# Swaps in an antibody Fv against toxin CcdB

Target, toxin CcdB from Sphingomonas: MAQFDVYRTPDGQLILDCQADSLGFLGSRLVVPLMRLEEAPPRRARLNPMFDIEGERYAMVTQFAAALSRGALQTYIADLSAYRFDIIGAFDMMLTGV

Starting Fv, with heavy (HC) and light (LC) chains each numbered sequentially: VH: QVQLVQSGAEVKKPGASVKVSCKASGYTDDIYYMHWVRQAPGQGLEWMGRIPWFSDYIKYAPRLQDRVTMTRDTSTSTVYMELSSLRSEDTAVYYCARQPKGVFAFINNEAYWGQGTTVTVSS VL: DVVMTQSPLSLPVTLGQPASISCKSSQSVLNKYGNTYLNWFQQRPGQSPRRLIYKASNRASGVPDRFSGSGSGTDFTLKISRVEAEDVGVYYCMQDLYIPYTFGQGTRLEIK

In silico complex, binder last:
């Protein structure tokens, strides 16, 4: 598992693993849900970037960030590392409000 | 602890509307669905619909969708269910129930129910 | 609509003895990712329902380990290994995969 890998939960929800690779020794992972655009909260610029995954549009719902145990991340779907600046920018918005 | 407190009992005439409130108190988060379930006297449970706190992606039971409306007021942590064109068969206890959303159910899988609101429809 | 059929509808049990309640769905409640959307609720006399089991076999928080759920596809069972006086009430299965979500008719558990 690596930073910005995407996993699917048994309920079919996508989660983005945001944990830094150097912190992979921790028993927890910082995750953010990726929600289909129609189901997600209203998008806010920079806070909620949008990605295409398997032909569907997903919003990164940064304000719903949570910690999960490492064992909860089972079904790998995709790698969003190409979008690292958008993802980090969303966290910057969450942490600083700018 | 999360508590769900519903509005008081109501008596209505056929053709009227009723609006039942469900207020969350205690420590709560925004990552859940609020469900509404009703139970006619001596009968089983019937699911009416669900409203997420975080979006307008509301789902209603198809049998009721023309008469039921669910809304929320984020400033008061309150969810509302309104049922219009009341009939005698709408006489029931109406429950709200909180259910954690998918991935966050790993963090907290607690389900909480309100105390119920008795709605009586009689002429 | 998915029809949930419980049996028995009335279940008198001697205190301390096991109890078993069956629930059948009119179609599979297994999603395409392998998760089973079957719940069991308990409603004690005069109280709101509470969830006992979710996803067919997982006990909800605070539920004693004498309660267990099992089953697959369309056939599900709730078991109580040793019935206690506080277990009196009505038990409902419920599927939450297909809208509308639907409950079984209920099984009334009584101490005889």
């Amino acid at each position: 598992m690596a930073q910005f890998d995407v996993y699917r939960t048994p309920d079919g929800q996508l989660i983005l693993d945001c944990q830094a690779d150097s912190l992979g020794f921790l028993g927890s992972r910082l995750v953010v849900p990726l929600m289909r655009l129609e189901e997600a909260p209203p998008r806010r610029a920079r806070l909620n970037p949008m990605f295409d995954i398997e032909g569907e549009r997903y919003a990164m719902v940064t304000q719903f960030a949570a910690a999960l145990s490492r064992g909860a991340l089972q079904t790998y779907i995709a790698d969003l590392s190409a979008y690292r600046f958008d993802i980090i920018g969303a966290f910057d918005m969450m942490l600083t409000g700018v | 602890q999360v508590q769900l407190v519903q509005s008081g009992a109501e008596v209505k005439k056929p053709g009227a509307s009723v609006k039942v409130s469900c207020k969350a108190s205690g420590y709560t988060d925004d990552i859940y669905y609020m469900h509404w379930v009703r139970q006619a006297p001596g009968q089983g449970l019937e699911w009416m619909g669900r409203i997420p706190w975080f979006s307008d992606y509301i789902k209603y039971a198809p049998r009721l969708q023309d008469r039921v409306t669910m809304t929320r007021d984020t400033s008061t942590s309150t969810v509302y269910m309104e049922l219009s064109s009341l009939r005698s068969e709408d006489t029931a206890v109406y429950y709200c129930a909180r259910q954690p959303k998918g991935v966050f159910a790993f963090i907290n899988n607690e389900a909480y129910w309100g105390q119920g609101t008795t709605v009586t429809v009689s002429s | 609509d998915v029809v949930m059929t419980q049996s028995p509808l009335s279940l008198p049990v001697t205190l301390g003895q096991p109890a078993s309640i069956s629930c059948k769905s009119s179609q599979s409640v297994l999603n395409k990712y392998g998760n089973t959307y079957l719940n069991w609720f308990q409603q004690r006399p005069g109280q709101s329902p509470r969830r006992l089991i979710y996803k067919a076999s997982n006990r909800a928080s605070g539920v004693p380990d004498r309660f267990s759920g099992s089953g697959s596809g369309t056939d599900f069972t709730l078991k109580i290994s040793r019935v206690e006086a506080e277990d009196v009430g009505v038990y409902y299965c419920m599927q939450d995969l297909y809208i509308p979500y639907t409950f079984g008719q209920g099984t009334r558990l009584e101490i005889k």

No binding measurements enter this account, and every structure and outcome is a computed prediction.

## Round 1: HC F54L/F106R

Upon HC F54L/F106R, the complex was predicted to form much less readily. In the starting design, HC F54 in CDR-H2 lay against target M35, P41 and F64, and HC F106 in CDR-H3 against target L68 and A72. The variant could not be placed reliably. Both patches are nonpolar, so a smaller side chain on one and a charge on the other may each have hurt.

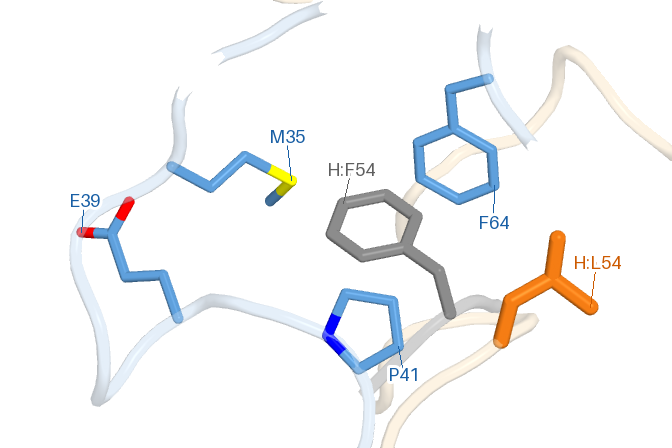
HC F54L near target M35, P41 and F64, with the old side chain gray, the new one orange and target residues blue. Dashes in these pictures mark polar contacts in a single prediction; the text follows the consensus of the predictions, so the two can differ.

## Round 2: HC F54M/V103H and LC N31M

Bearing HC F54M/V103H and LC N31M, the Fv was predicted to bind much less strongly. HC V103 had grazed target I15 and L68, while LC N31 had hydrogen-bonded to the backbone of target P10. No dependable binding geometry emerged. Methionine supplies neither the ring of HC F54 nor the amide of LC N31, which may explain the loss.

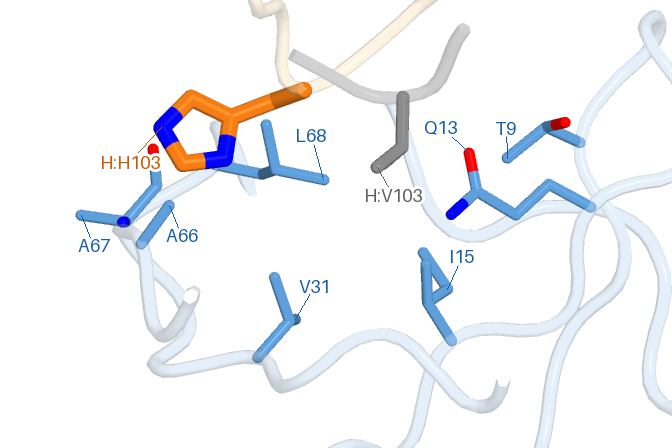
HC V103H, overlaid on the starting pose, near target Q13, I15 and L68.

## Round 3: HC S55D/F104N

HC S55D/F104N yielded a much looser predicted binder, with no trustworthy placement. HC S55 had hydrogen-bonded to the backbone of target E39, and HC F104 had brushed target F64. Aspartate may have been repelled by target E38 and E39, and asparagine offers little nonpolar surface. The starting design remained the current lead.

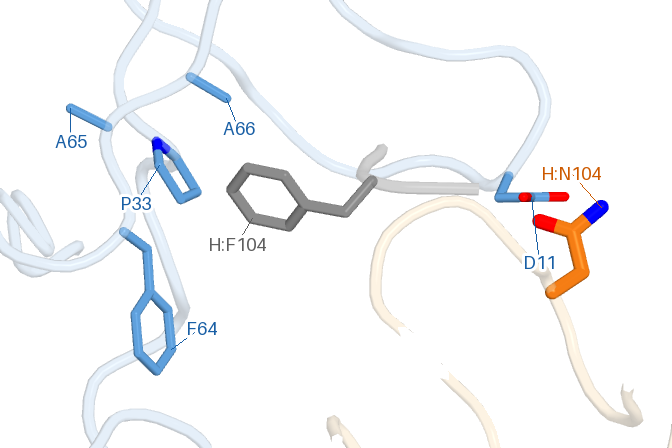
HC F104N, overlaid on the starting pose, near target P33, F64 and A66.

## Round 4: HC K101F and LC N35S

The model suggested that HC K101F with LC N35S left affinity far higher than before. HC K101 had only skimmed target Q13, whereas phenylalanine settled against target Q13, P33, M35 and F64. LC S35 stayed against target P10 and hydrogen-bonded to its backbone, replacing asparagine's bond to target D11. Covering a largely hydrophobic patch with a ring plausibly helped, although neither swap was tested alone. Both entered the current lead.

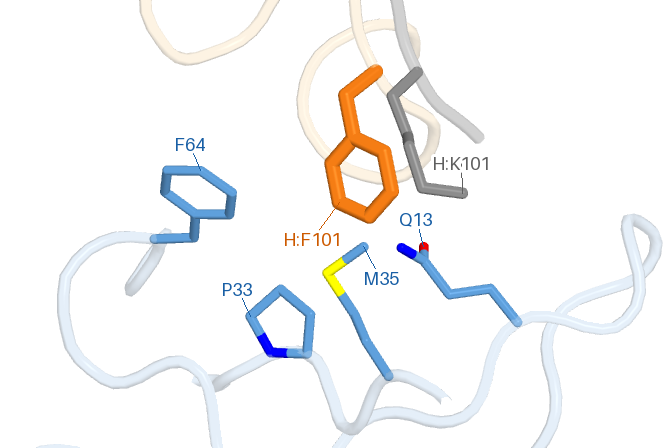
HC K101F with target Q13, P33, M35 and F64.

## Round 5: HC F54M/Y57G and LC N31S

With HC F54M/Y57G and LC N31S, the modelled complex formed much less readily, and its geometry was uncertain. Glycine removed the HC Y57 ring that had rested on helical target residues E38 and E39. The HC F54 ring also went, and the shorter LC S31 may not have reached target P10.

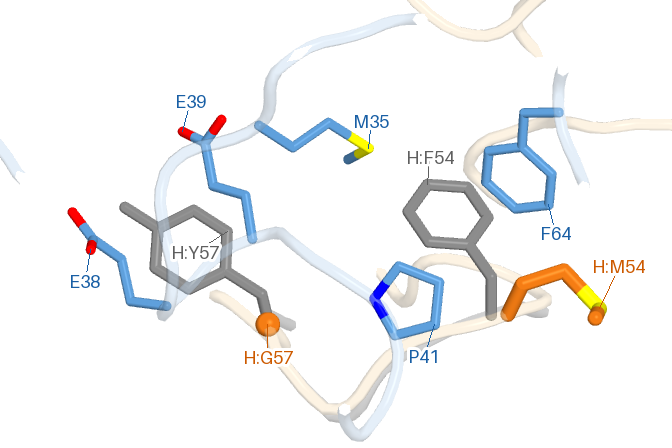
HC F54M/Y57G with target M35, E38, E39, P41 and F64.

## Round 6: HC F104V and LC Y37K

Carrying HC F104V and LC Y37K, the Fv was expected to bind less strongly. HC F104 had covered target F64 and A66, but valine found no lasting contact. LC K37 replaced tyrosine's hydrogen bond and packing at target D11 with a salt bridge. Nearby, HC F101 left target P33, and HC V103 lost its backbone hydrogen bond to target Q13 while gaining target V31 and A66. The new contacts apparently did not repay the losses.

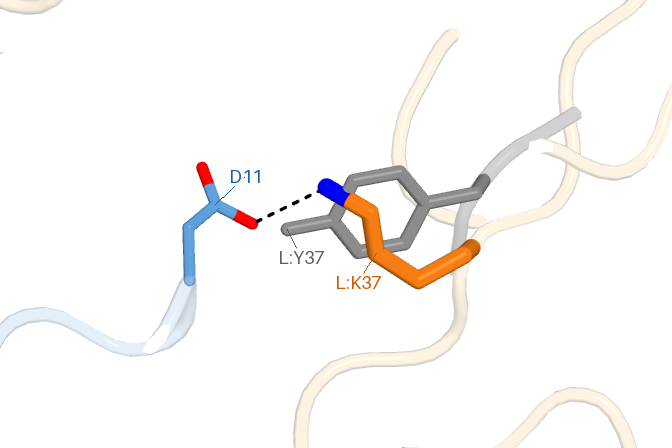
LC Y37K with target D11.

## Round 7: HC V103I/I107T

Applied to the current lead, HC V103I/I107T gave a tighter predicted binder, and both swaps were kept. HC I103 retained the backbone hydrogen bond to target Q13 and shifted its packing from target L68 to P33. HC I107 had only grazed target A66 and A67, and threonine made no persistent contact. Isoleucine's extra carbon at HC 103 may have improved the nonpolar fit.

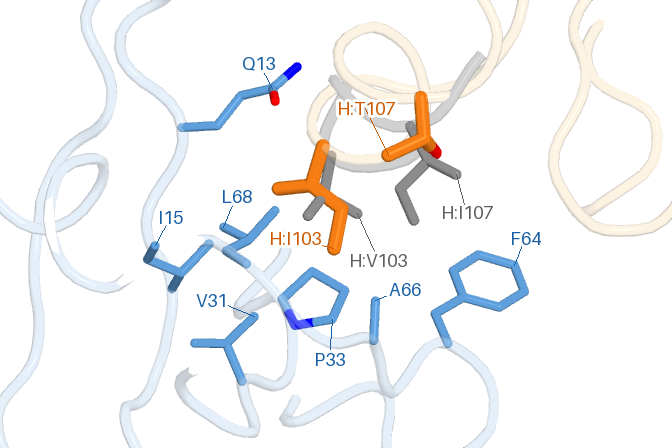
HC V103I/I107T with target Q13, P33, A66 and L68.

## Round 8: HC F54V and LC K55A

In the model, HC F54V with LC K55A left affinity far lower, with no reliable arrangement of the complex. Alanine could not maintain the salt bridge from LC K55 to target D11, and valine was probably too short to span target M35, P41 and F64.

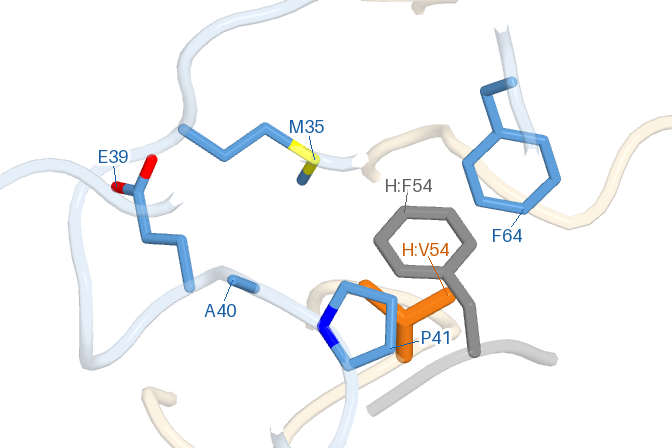
HC F54V with target M35, P41 and F64.

## Round 9: HC F54W/S55N

Upon HC F54W/S55N, the complex was predicted to form less readily. HC W54 kept phenylalanine's packing partners and added a hydrogen bond to the target E39 backbone. HC N55 extended serine's backbone bonding from target E39 to E38 and A40 as well. However, HC F104 lost target F64, suggesting that added hydrogen bonds need not compensate for disturbed packing.

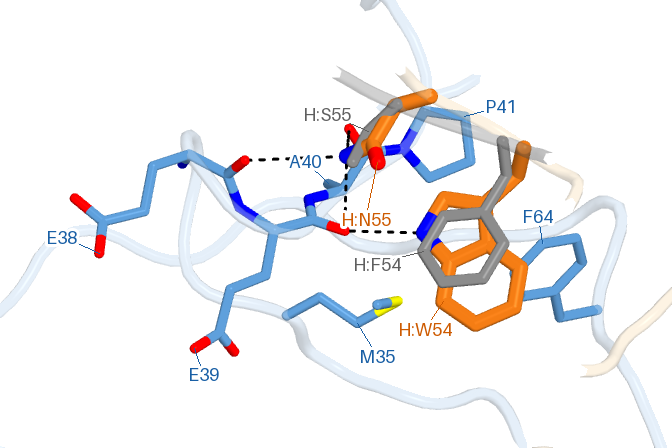
HC F54W/S55N with target M35, E38, E39, A40, P41 and F64.

## Round 10: LC N31T/S35N

Bearing LC N31T/S35N, the Fv was computed to bind less strongly. LC T31 preserved the hydrogen bond to the target P10 backbone. LC N35 lay against that proline, as serine had, and regained a hydrogen bond to target D11. These contacts do not explain the decline.

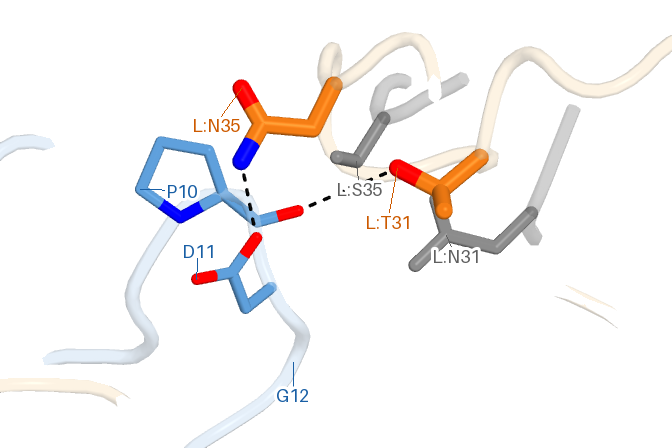
LC N31T/S35N with target P10, D11 and G12.

## Round 11: HC F101R/E110D

HC F101R/E110D produced a far looser predicted binder. HC F101 had covered target P33, M35 and F64, whereas arginine merely brushed target Q13. HC F104 also lost target F64. Neither residue at HC 110 held a stable contact, so the likelier cause was placing a charge at HC 101, echoing the starting lysine.

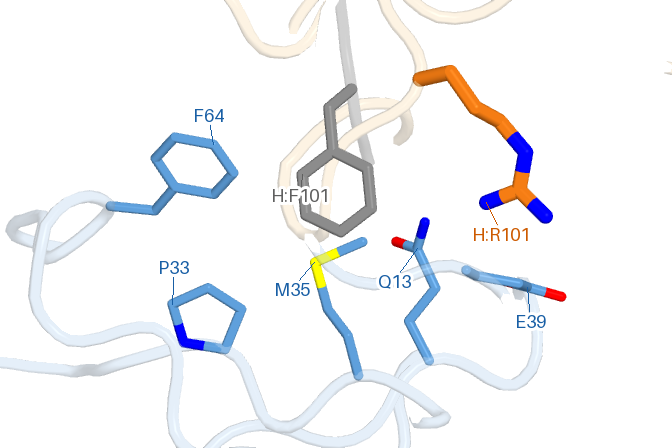
HC F101R with target Q13, P33, M35 and F64.

## Round 12: HC F54V/F104L and LC Y33A

The model suggested that HC F54V/F104L with LC Y33A left affinity much lower. Both HC rings had touched target F64, and LC Y33 had lain across target R8, P10 and G12. Losing so much aromatic surface was probably costly, but the variant's position was too uncertain to show how.

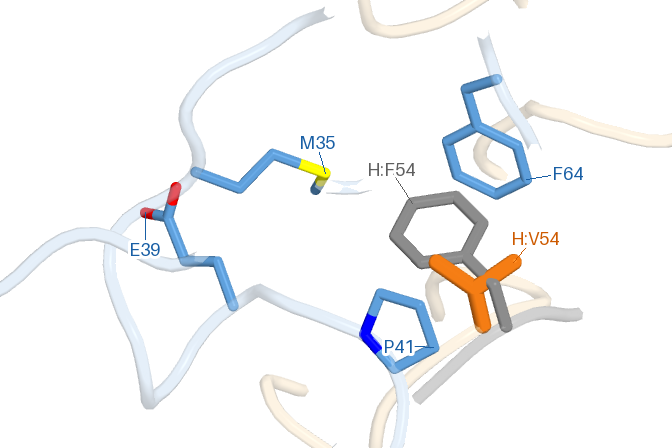
HC F54V with target M35, E39, P41 and F64.

## Round 13: HC I103V/F104M and LC K55R

With HC I103V/F104M and LC K55R, the modelled complex formed far less readily. Packing at HC 103 moved from target P33 to A66 and L68, and HC M104 did not keep the ring's hold on target F64 and A66. LC R55 retained the charge but lost the salt bridge to target D11. LC Y37 lost its hydrogen bond there too, and LC Y33 left target P10. Even conservative swaps apparently unsettled their neighbours.

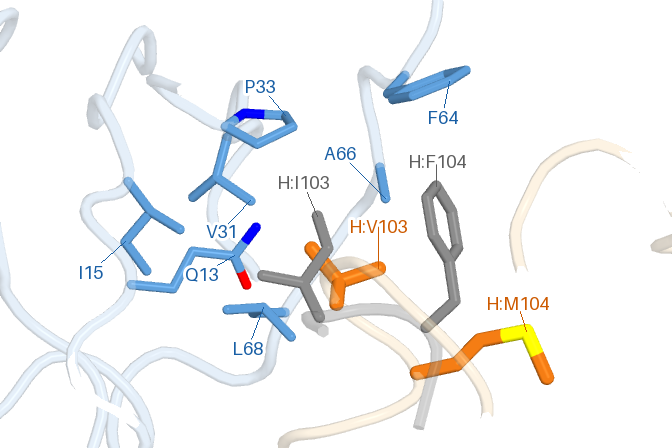
HC I103V/F104M with target P33, F64, A66 and L68.

## Round 14: HC G102S/F106M/T107I

Carrying HC G102S/F106M/T107I, the Fv was predicted to bind more strongly and became the current lead. HC S102 rested on target Q13, which glycine had scarcely reached. HC M106 kept target L68 and added T9, while the restored HC I107 met target L68 where threonine had been disengaged. Flexible methionine may fit these strands better than a rigid ring, although the gain belongs to the combination.

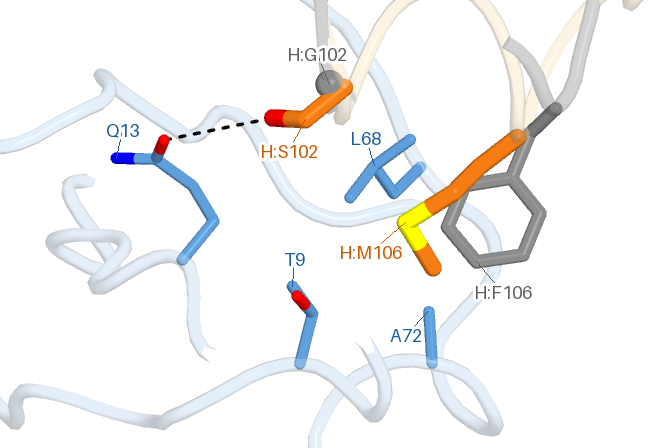
HC G102S/F106M with target T9, Q13, L68 and A72.

## Round 15: HC S102G/M106H and LC Y37F

HC S102G/M106H with LC Y37F yielded a looser predicted binder. HC G102 only skimmed target Q13, HC H106 lost target T9 and hardly reached L68, and HC I107 left that leucine. Lacking a hydroxyl, LC F37 touched target D11 without a hydrogen bond. Bonds gained from the HC I103 backbone to target Q13, and from LC S35 to target D11, seemingly did not compensate.

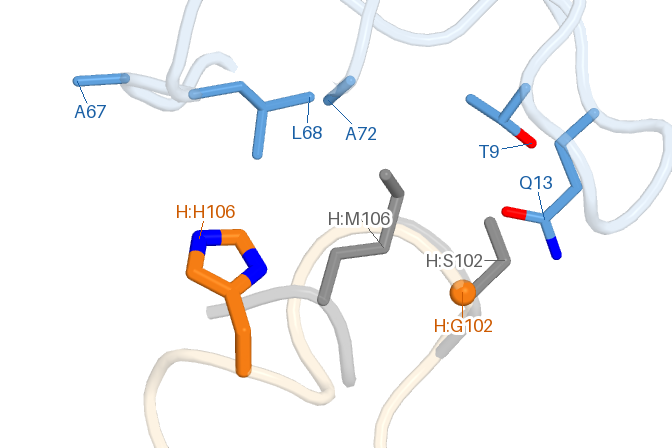
HC S102G/M106H with target T9, Q13 and L68.

## Round 16: HC F54T and LC Y37W

In the model, HC F54T with LC Y37W left affinity far lower. HC T54 kept target P41 and hydrogen-bonded to the target E39 backbone, but gave up target M35 and F64. HC F101 also lost target P33 and F64, hinting that the HC rings support each other. LC W37 touched target D11 without tyrosine's hydrogen bond.

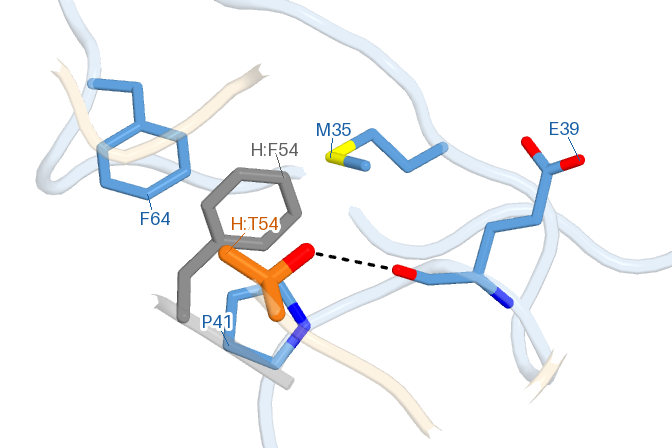
HC F54T with target M35, E39, P41 and F64.

## What CcdB wants from a binder

The best design came from round 14 and carried HC K101F/G102S/V103I/F106M and LC N35S. It was predicted to bind far more strongly than the start, with a confidently modelled interface.

Its sequence: VH: QVQLVQSGAEVKKPGASVKVSCKASGYTDDIYYMHWVRQAPGQGLEWMGRIPWFSDYIKYAPRLQDRVTMTRDTSTSTVYMELSSLRSEDTAVYYCARQPFSIFAMINNEAYWGQGTTVTVSS VL: DVVMTQSPLSLPVTLGQPASISCKSSQSVLNKYGSTYLNWFQQRPGQSPRRLIYKASNRASGVPDRFSGSGSGTDFTLKISRVEAEDVGVYYCMQDLYIPYTFGQGTRLEIK

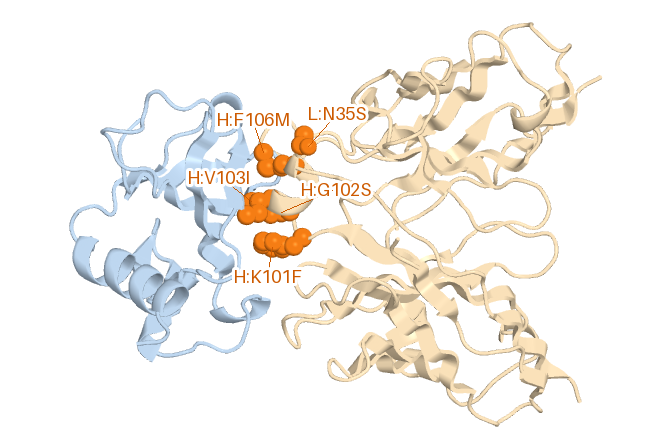
The final complex, with the target pale blue, the binder pale orange and side chains differing from the start as orange spheres.

The predictions favored phenylalanine at HC 54, 101 and 104, gathered around target F64 and together covering target P33, M35, P41 and A66. Beside them, they favored isoleucine at HC 103 on target P33, a small serine at HC 102 on target Q13, and nonpolar HC M106 and I107 on target L68. HC S55 and Y57 supplied backbone hydrogen bonding and packing at the acidic target helix.

Around target P10 and D11, the preferred chemistry was more polar. LC N31 bonded to the backbone, LC Y33 and S35 provided packing, and the LC Y37 hydroxyl and LC K55 charge engaged target D11.

Because swaps always came in groups, these preferences remain inferences. The predictions disfavored replacing the central phenylalanines, putting charges on the hydrophobic patches, and gaining hydrogen bonds at the expense of close packing.